# Residue replacements in a minibinder against an oomycete CENP-V/GFA domain protein

## The starting design

The starting design was a 79-residue minibinder that lay with its first strand paired to a strand of the target, a CENP-V/GFA domain-containing protein from Oomycota. All structures described here, and all gains, losses and unchanged outcomes, were computed rather than measured.

Target sequence: MDKTVVSHSGACHCKRVKFEFDAEGDLVAFDCNCSICAMKRNIHTIVPKTAFRLLEGEDVLTTYTFNTHIAKHKFCSVCGVATRFIARINPEAVGITIACIAPGTLNNVVVQTYDGRNLLSTVS

Starting binder sequence: GDYFYFRARVEPRDRRGRDLQRITYFDERDRLLFEKRIREERGRLYAYFYENGRLIRRVPENDANRILFALARYHARRQ

Predicted starting complex, target first:
Amino acid sequence: MDKTVVSHSGACHCKRVKFEFDAEGDLVAFDCNCSICAMKRNIHTIVPKTAFRLLEGEDVLTTYTFNTHIAKHKFCSVCGVATRFIARINPEAVGITIACIAPGTLNNVVVQTYDGRNLLSTVS
Amino acid sequence: GDYFYFRARVEPRDRRGRDLQRITYFDERDRLLFEKRIREERGRLYAYFYENGRLIRRVPENDANRILFALARYHARRQ
Repeated sequence: MDKTVVSHSGACHCKRVKFEFDAEGDLVAFDCNCSICAMKRNIHTIVPKTAFRLLEGEDVLTTYTFNTHIAKHKFCSVCGVATRFIARINPEAVGITIACIAPGTLNNVVVQTYDGRNLLSTVS
Repeated sequence: GDYFYFRARVEPRDRRGRDLQRITYFDERDRLLFEKRIREERGRLYAYFYENGRLIRRVPENDANRILFALARYHARRQ
């Protein structure tokens, strides 16, 4: 099992938002069926905030919040792609949209589908 | 790289048991595959993996994803 940490890169569709994050090449991802995640098709991986770096595009990122305004979903105001979010139950972690990650550092991905109404899910 | 898909169900916590978390994993056809249970032992978290009611792995919790990937590859070969 490869436990080597690598620097993954990623971007929104128009490439105005660019980011990096440190994680293994094998990524565990989550597919949550809660309303926001289902509508966004938000299959994502979770890393500590300290492992994530925004490189470009802060000026075009819009933050969406709702209800308690604790969860924060970031999307590019130009192309509309959501690149990351901060979940209400784990404010020290960042959920990163898998589809935004450049393929060169990805090894294997395990996608776990959860009922988003379950409060033990890391994304809801 | 390969994508592996599990459906996951978080089980109700057993307040009288030692399990801090119980997750049951299914394939995309809802066949039961295995279960992960998290327990604290002497101040450290461990992941216990069960298949068909039998313990198949016990690892420190921070190694649990390694076992998850091994199980994903194993079950993909059987399909």

Binder residues Asp2, Phe4, Phe6 and Ala8 formed a ladder of backbone hydrogen bonds with target Val109, Val111 and Thr113. From the binder's second strand, Tyr25 hydrogen-bonded to target Gln112. On the binder's helix, Leu68 rested on target Val110, and Phe69 covered a patch spanning target Asp26 to Val28 and Asn108 to Val110.

## Trial 1: Ala8 to Arg and Leu68 to Tyr

Changing Ala8 to Arg and Leu68 to Tyr made predicted binding much weaker than for the starting design. Ala8 had lain against target Tyr114 and Leu68 against target Val110, but the variant could not be placed reliably. The larger side chains may have crowded the interface, and neither was kept.

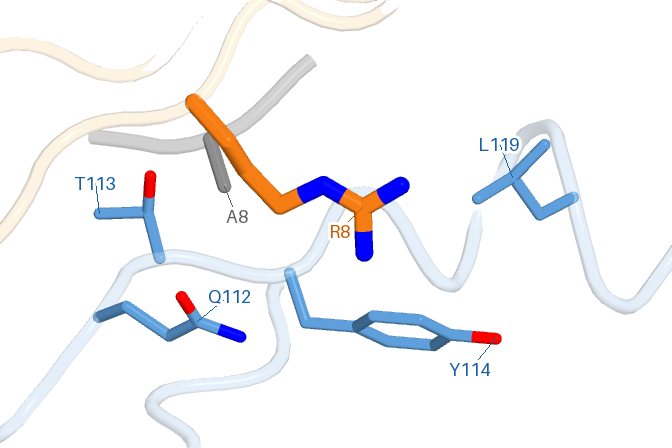
Binder Ala8 (gray) to Arg (orange), with target Gln112, Thr113, Tyr114 and Leu119 in blue. These views use one predicted model apiece and draw its polar contacts as dashes; the discussion ignores those that don't recur across predictions.

## Trial 2: Phe4 to Asp and Asn65 to Glu

Phe4 to Asp with Asn65 to Glu was predicted to diminish binding greatly and was discarded. Phe4 had covered target Asn108 and Val110, while Asn65, on the helix, had touched target Val28. No dependable arrangement emerged, possibly because carboxylates are costly to bury against nonpolar valines.

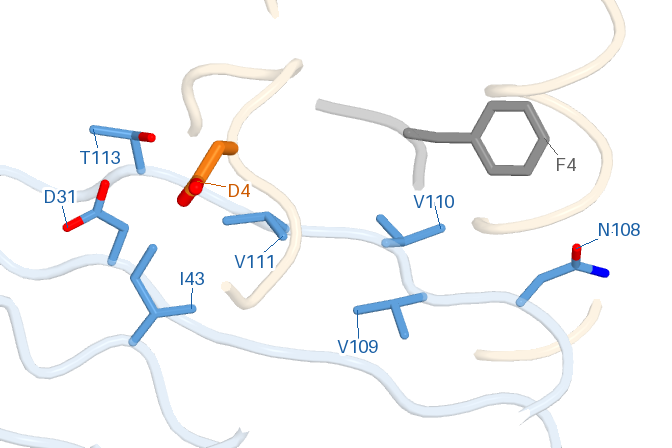
Binder Phe4 to Asp, overlaid on the earlier design's pose, with target residues including Asn108, Val109, Val110 and Val111.

## Trial 3: Asp2 to Leu, Tyr5 to Ile and Asn62 to Gln

Predicted binding was much weaker with Asp2 to Leu, Tyr5 to Ile and Asn62 to Gln, so the starting design stood. Asp2 had bonded to target Asn108 and Val109, Tyr5 had leaned on target Val111, and Asn62 had grazed target Lys3. The variant's position was too uncertain to show what had caused the loss.

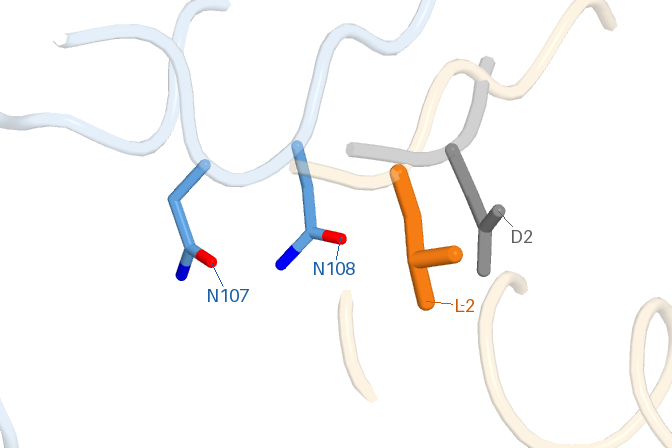
Binder Asp2 to Leu beside target Asn107 and Asn108.

## Trial 4: Phe4 to Tyr

Phe4 to Tyr left predicted binding about the same and was not adopted. Tyrosine reproduced the packing against target Asn108 and Val110 and the backbone bonds to target Val109 and Val111. The shared aromatic ring apparently did the work, with little added by the hydroxyl.

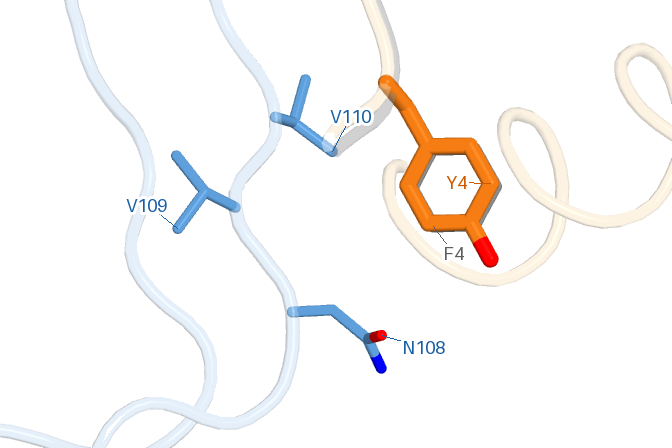
Binder Phe4 to Tyr beside target Asn108, Val109 and Val110.

## Trial 5: Asp2 to Arg

Asp2 to Arg was predicted to boost binding, and this variant became the best design so far. At the start of the paired strand, arginine kept the backbone bond to target Val109 but not the one to target Asn108, while neighboring binder Tyr3 gained contact with target Val111. Arg2 formed no salt bridge, so the benefit may have reflected arginine's greater tendency than aspartate to adopt a strand conformation.

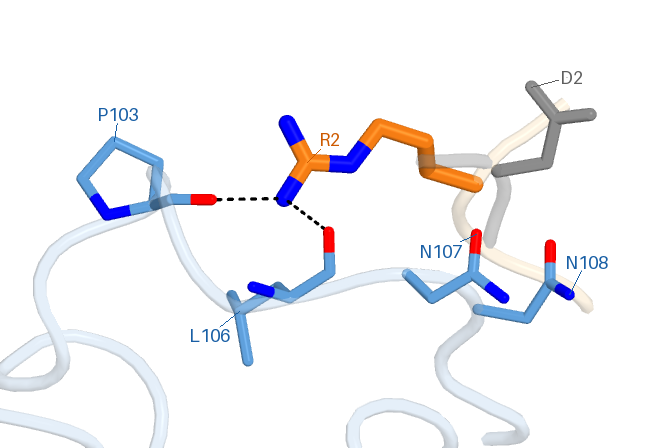
Binder Asp2 to Arg with target Pro103, Leu106, Asn107 and Asn108.

## Trial 6: Tyr5 to Ser

With Tyr5 to Ser, predicted binding was weaker than for the best design so far, and tyrosine was retained. Its ring had rested on target Val111, whereas serine only brushed target Val111 and Thr113, probably leaving nonpolar surface uncovered. Target Lys3 also lost a backbone hydrogen bond with binder Asn62 and lay close to the like charge of binder Arg66.

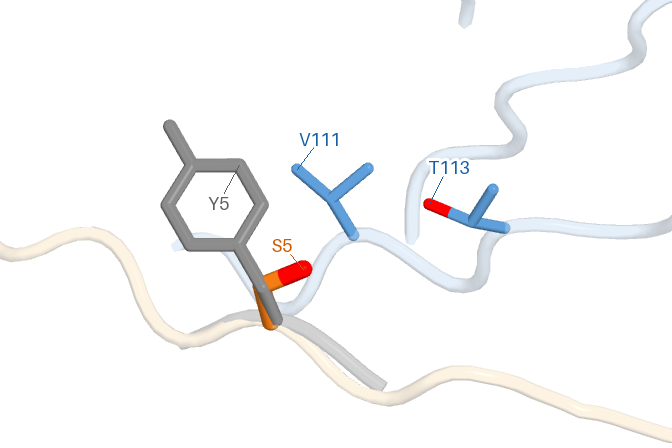
Binder Tyr5 to Ser near target Val111 and Thr113.

## Trial 7: Phe4 to Val and Asn65 to Gln

Combining Phe4 to Val with Asn65 to Gln gave much weaker predicted binding, and both were dropped. The original residues had met target Asn108, Val110 and Val28, but the variant had no trustworthy placement. Valine suits strands, yet it may have been too short to stand in for the ring. The glutamine could also have contributed.

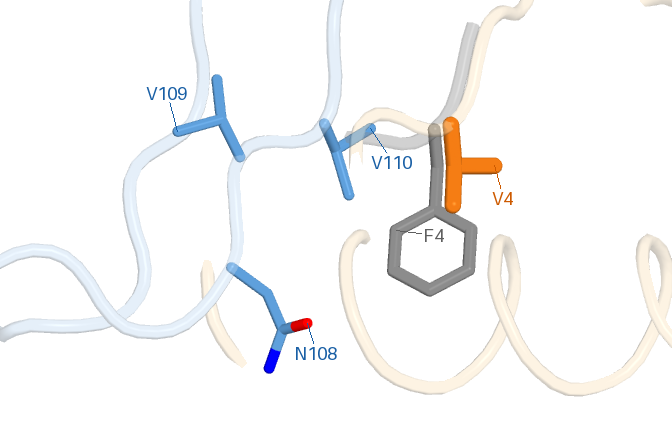
Binder Phe4 to Val with target Asn108, Val109 and Val110.

## Trial 8: Tyr25 to Val and Arg66 to Leu

Tyr25 to Val and Arg66 to Leu were together predicted to diminish binding sharply and were not kept. Tyr25 had engaged target Gln112, and Arg66 had touched target Met1. The new complex could not be modelled with confidence. A valine side chain cannot supply tyrosine's hydrogen bond, which offered one possible explanation.

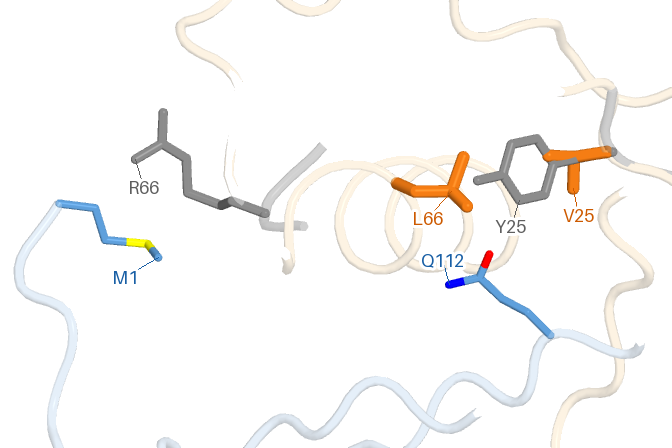
Binder Arg66 to Leu and Tyr25 to Val, overlaid on the earlier design's pose, with target Met1 and Gln112.

## Trial 9: Ala8 to Leu and Leu68 to Tyr

Predicted binding became far weaker with Ala8 to Leu and Leu68 to Tyr, and the pair was set aside. Both new side chains reached target Gln112, and Tyr68 hydrogen-bonded to it, while binder Tyr25 lost its hold there. Position 8 also lost a backbone bond to target Asp115, and binder Tyr3 left target Val111. The added bulk appeared to win new contacts at the expense of established ones.

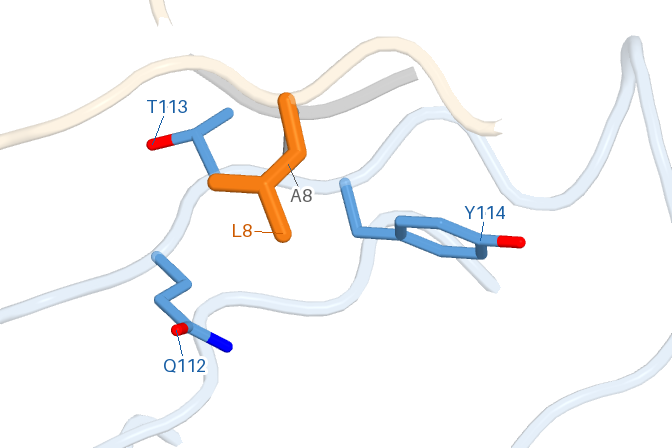
Binder Ala8 to Leu beside target Gln112, Thr113 and Tyr114.

## Trial 10: Tyr3 to His and Asp63 to Glu

Tyr3 to His with Asp63 to Glu made predicted binding much weaker, leaving the best design so far unchanged. Tyr3 had spanned target Ile98, Val109 and Val111, but the smaller, more polar histidine reached only Val109. On the helix, Asp63 had formed a salt bridge with target Lys3, which glutamate scarcely contacted despite carrying the same charge. Either loss could have mattered.

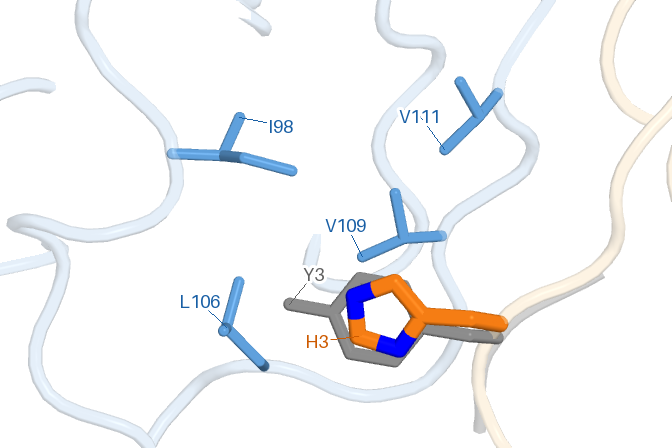
Binder Tyr3 to His with target Ile98, Leu106, Val109 and Val111.

## Trial 11: Phe6 to Val, Leu68 to Glu and Phe69 to Met

The replacements Phe6 to Val, Leu68 to Glu and Phe69 to Met were predicted to diminish binding greatly and were discarded. Val6 preserved the backbone pairing and contact with target Val110. Glu68 traded packing against target Val28 and Val110 for a hydrogen bond to target Gln112, and Met69 retained only Val28 from the broad target patch under Phe69. The binder shifted and its Tyr25 lost contact with target Gln112, suggesting that the helix's nonpolar face had helped hold it in place.

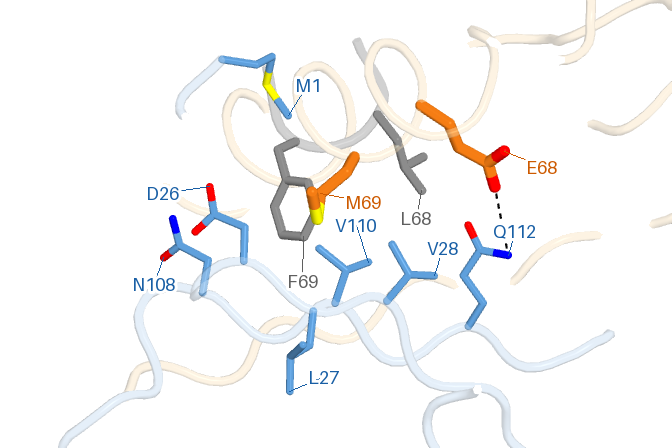
Binder Phe69 to Met and Leu68 to Glu, with target residues including Asp26, Leu27, Val28, Val110 and Gln112.

## Trial 12: Ala8 to Val and Arg66 to Leu

Predicted binding was stronger with Ala8 to Val and Arg66 to Leu, and both joined Arg2 in the best design so far. Val8 added packing against target Gln112 and kept its contacts with target Thr113 and Tyr114, though not the backbone bond to target Asp115. Leu66 still touched target Met1 and also lay against target Lys3. A compact, strand-favoring valine and the removal of a positive charge near the lysine were both plausible benefits, but neither was tested alone.

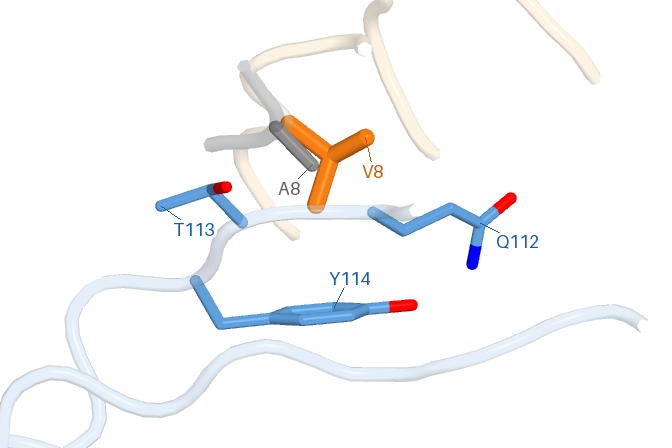
Binder Ala8 to Val beside target Gln112, Thr113 and Tyr114.

## Trial 13: Phe4 to Val

On its own, Phe4 to Val was predicted to diminish binding and was not retained. The backbone bonds to target Val109 and Val111 survived, but packing against target Asn108 and Val110 disappeared. This suggested that the ring contributed beyond the strand pairing.

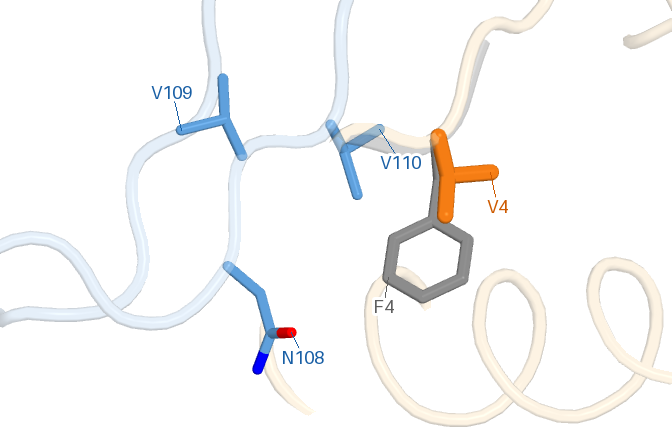
Binder Phe4 to Val near target Asn108, Val109 and Val110.

## Trial 14: Val8 to Phe

Val8 to Phe produced much weaker predicted binding, so valine stayed. Valine had fitted against target Gln112 and Tyr114, whereas the phenylalanine variant found no reliable position. The site probably lacked room for a large, rigid ring.

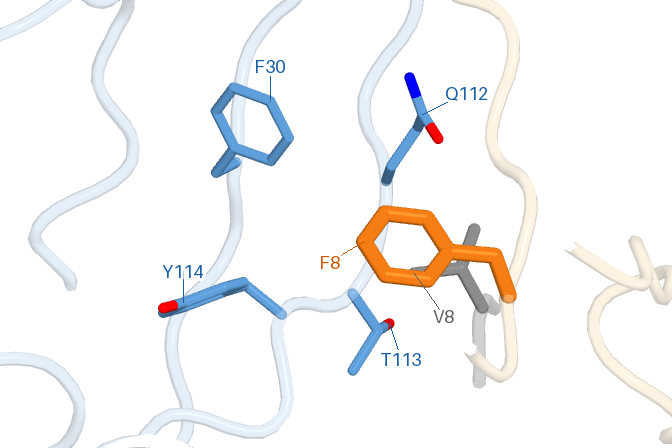
Binder Val8 to Phe with target Phe30, Gln112, Thr113 and Tyr114.

## Trial 15: Phe4 to Tyr, Tyr74 to Asp and His75 to Tyr

Together, Phe4 to Tyr, Tyr74 to Asp and His75 to Tyr were predicted to boost binding, and all three were carried forward. Tyr4 made the same contacts as phenylalanine, helix positions 74 and 75 had no persistent target contact before or after, and binder Val10 lost contact with target Tyr114. The contacts did not explain the gain. Phe4 to Tyr had been neutral in an earlier design, so an indirect effect of the helix replacements was possible.

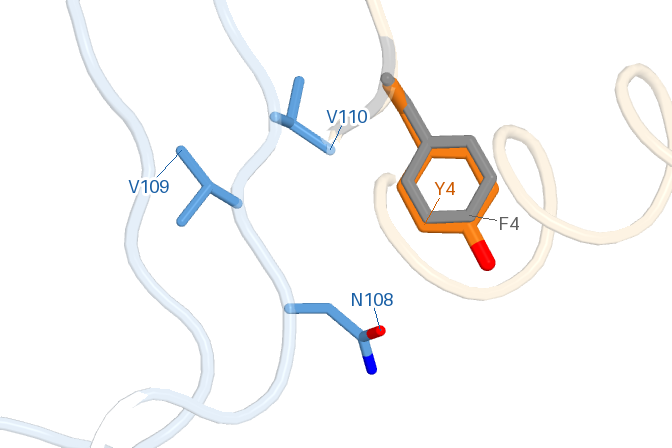
Binder Phe4 to Tyr with target Asn108, Val109 and Val110.

## Trial 16: Tyr25 to Met, Leu66 to Ala and Ala72 to Met

With Tyr25 to Met, Leu66 to Ala and Ala72 to Met, predicted binding was far weaker, and none was kept. Met25 lost both the hydrogen bond and the packing with target Gln112. Ala66 gave up target Lys3 and only skimmed target Met1, while binder Asn62 lost its backbone bond to that lysine. Ala72 had lightly touched target Val110, but methionine found no lasting partner. The losses at target Gln112 and Lys3 were the likeliest causes.

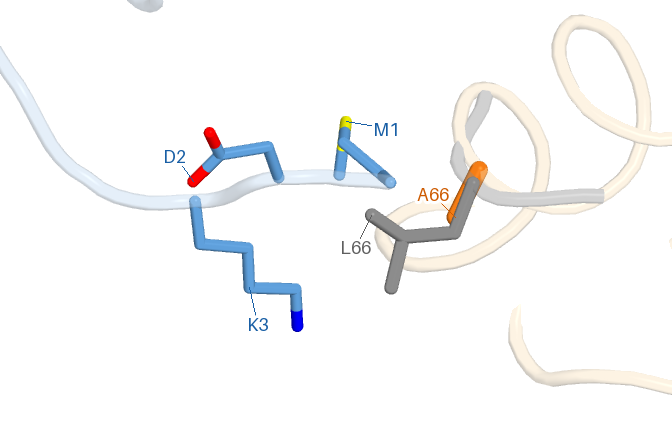
Binder Leu66 to Ala near target Met1, Asp2 and Lys3.

## The final design

The best design overall came from trial 15 and carried Asp2 to Arg, Phe4 to Tyr, Ala8 to Val, Arg66 to Leu, Tyr74 to Asp and His75 to Tyr. Its predicted binding was much stronger than that of the starting design, and its interface was modelled with confidence.

Final binder sequence: GRYYYFRVRVEPRDRRGRDLQRITYFDERDRLLFEKRIREERGRLYAYFYENGRLIRRVPENDANLILFALARDYARRQ

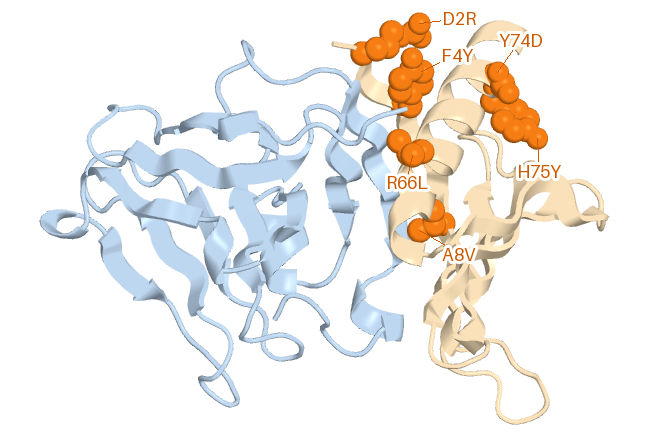
The final complex, with the target pale blue, the binder pale orange and the side chains that differ from the start as orange spheres.

## What the target wants from a binder

The predictions favored a binder strand paired with target Val109, Val111 and Thr113, with aromatic side chains covering the nearby nonpolar surface. Single replacements supported Arg over Asp at binder position 2, Phe or Tyr over Val at 4, Tyr over Ser at 5, and compact Val over Phe at 8.

Combined replacements gave less direct support for Tyr3 against target Ile98, Tyr25 bonded to target Gln112, and nonpolar Leu68 and Phe69 over the target patch around Val28 and Val110. Near target Lys3, the favored binder offered a backbone bond from Asn62, a salt bridge from Asp63 and packing from Leu66.

The predictions argued against shrinking the aromatic residues at binder positions 4 and 5 or adding a bulky side chain at 8. More tentatively, they disfavored acidic groups against the target's valines, tyrosine at binder position 68, and changes that separated binder Tyr25 from target Gln112.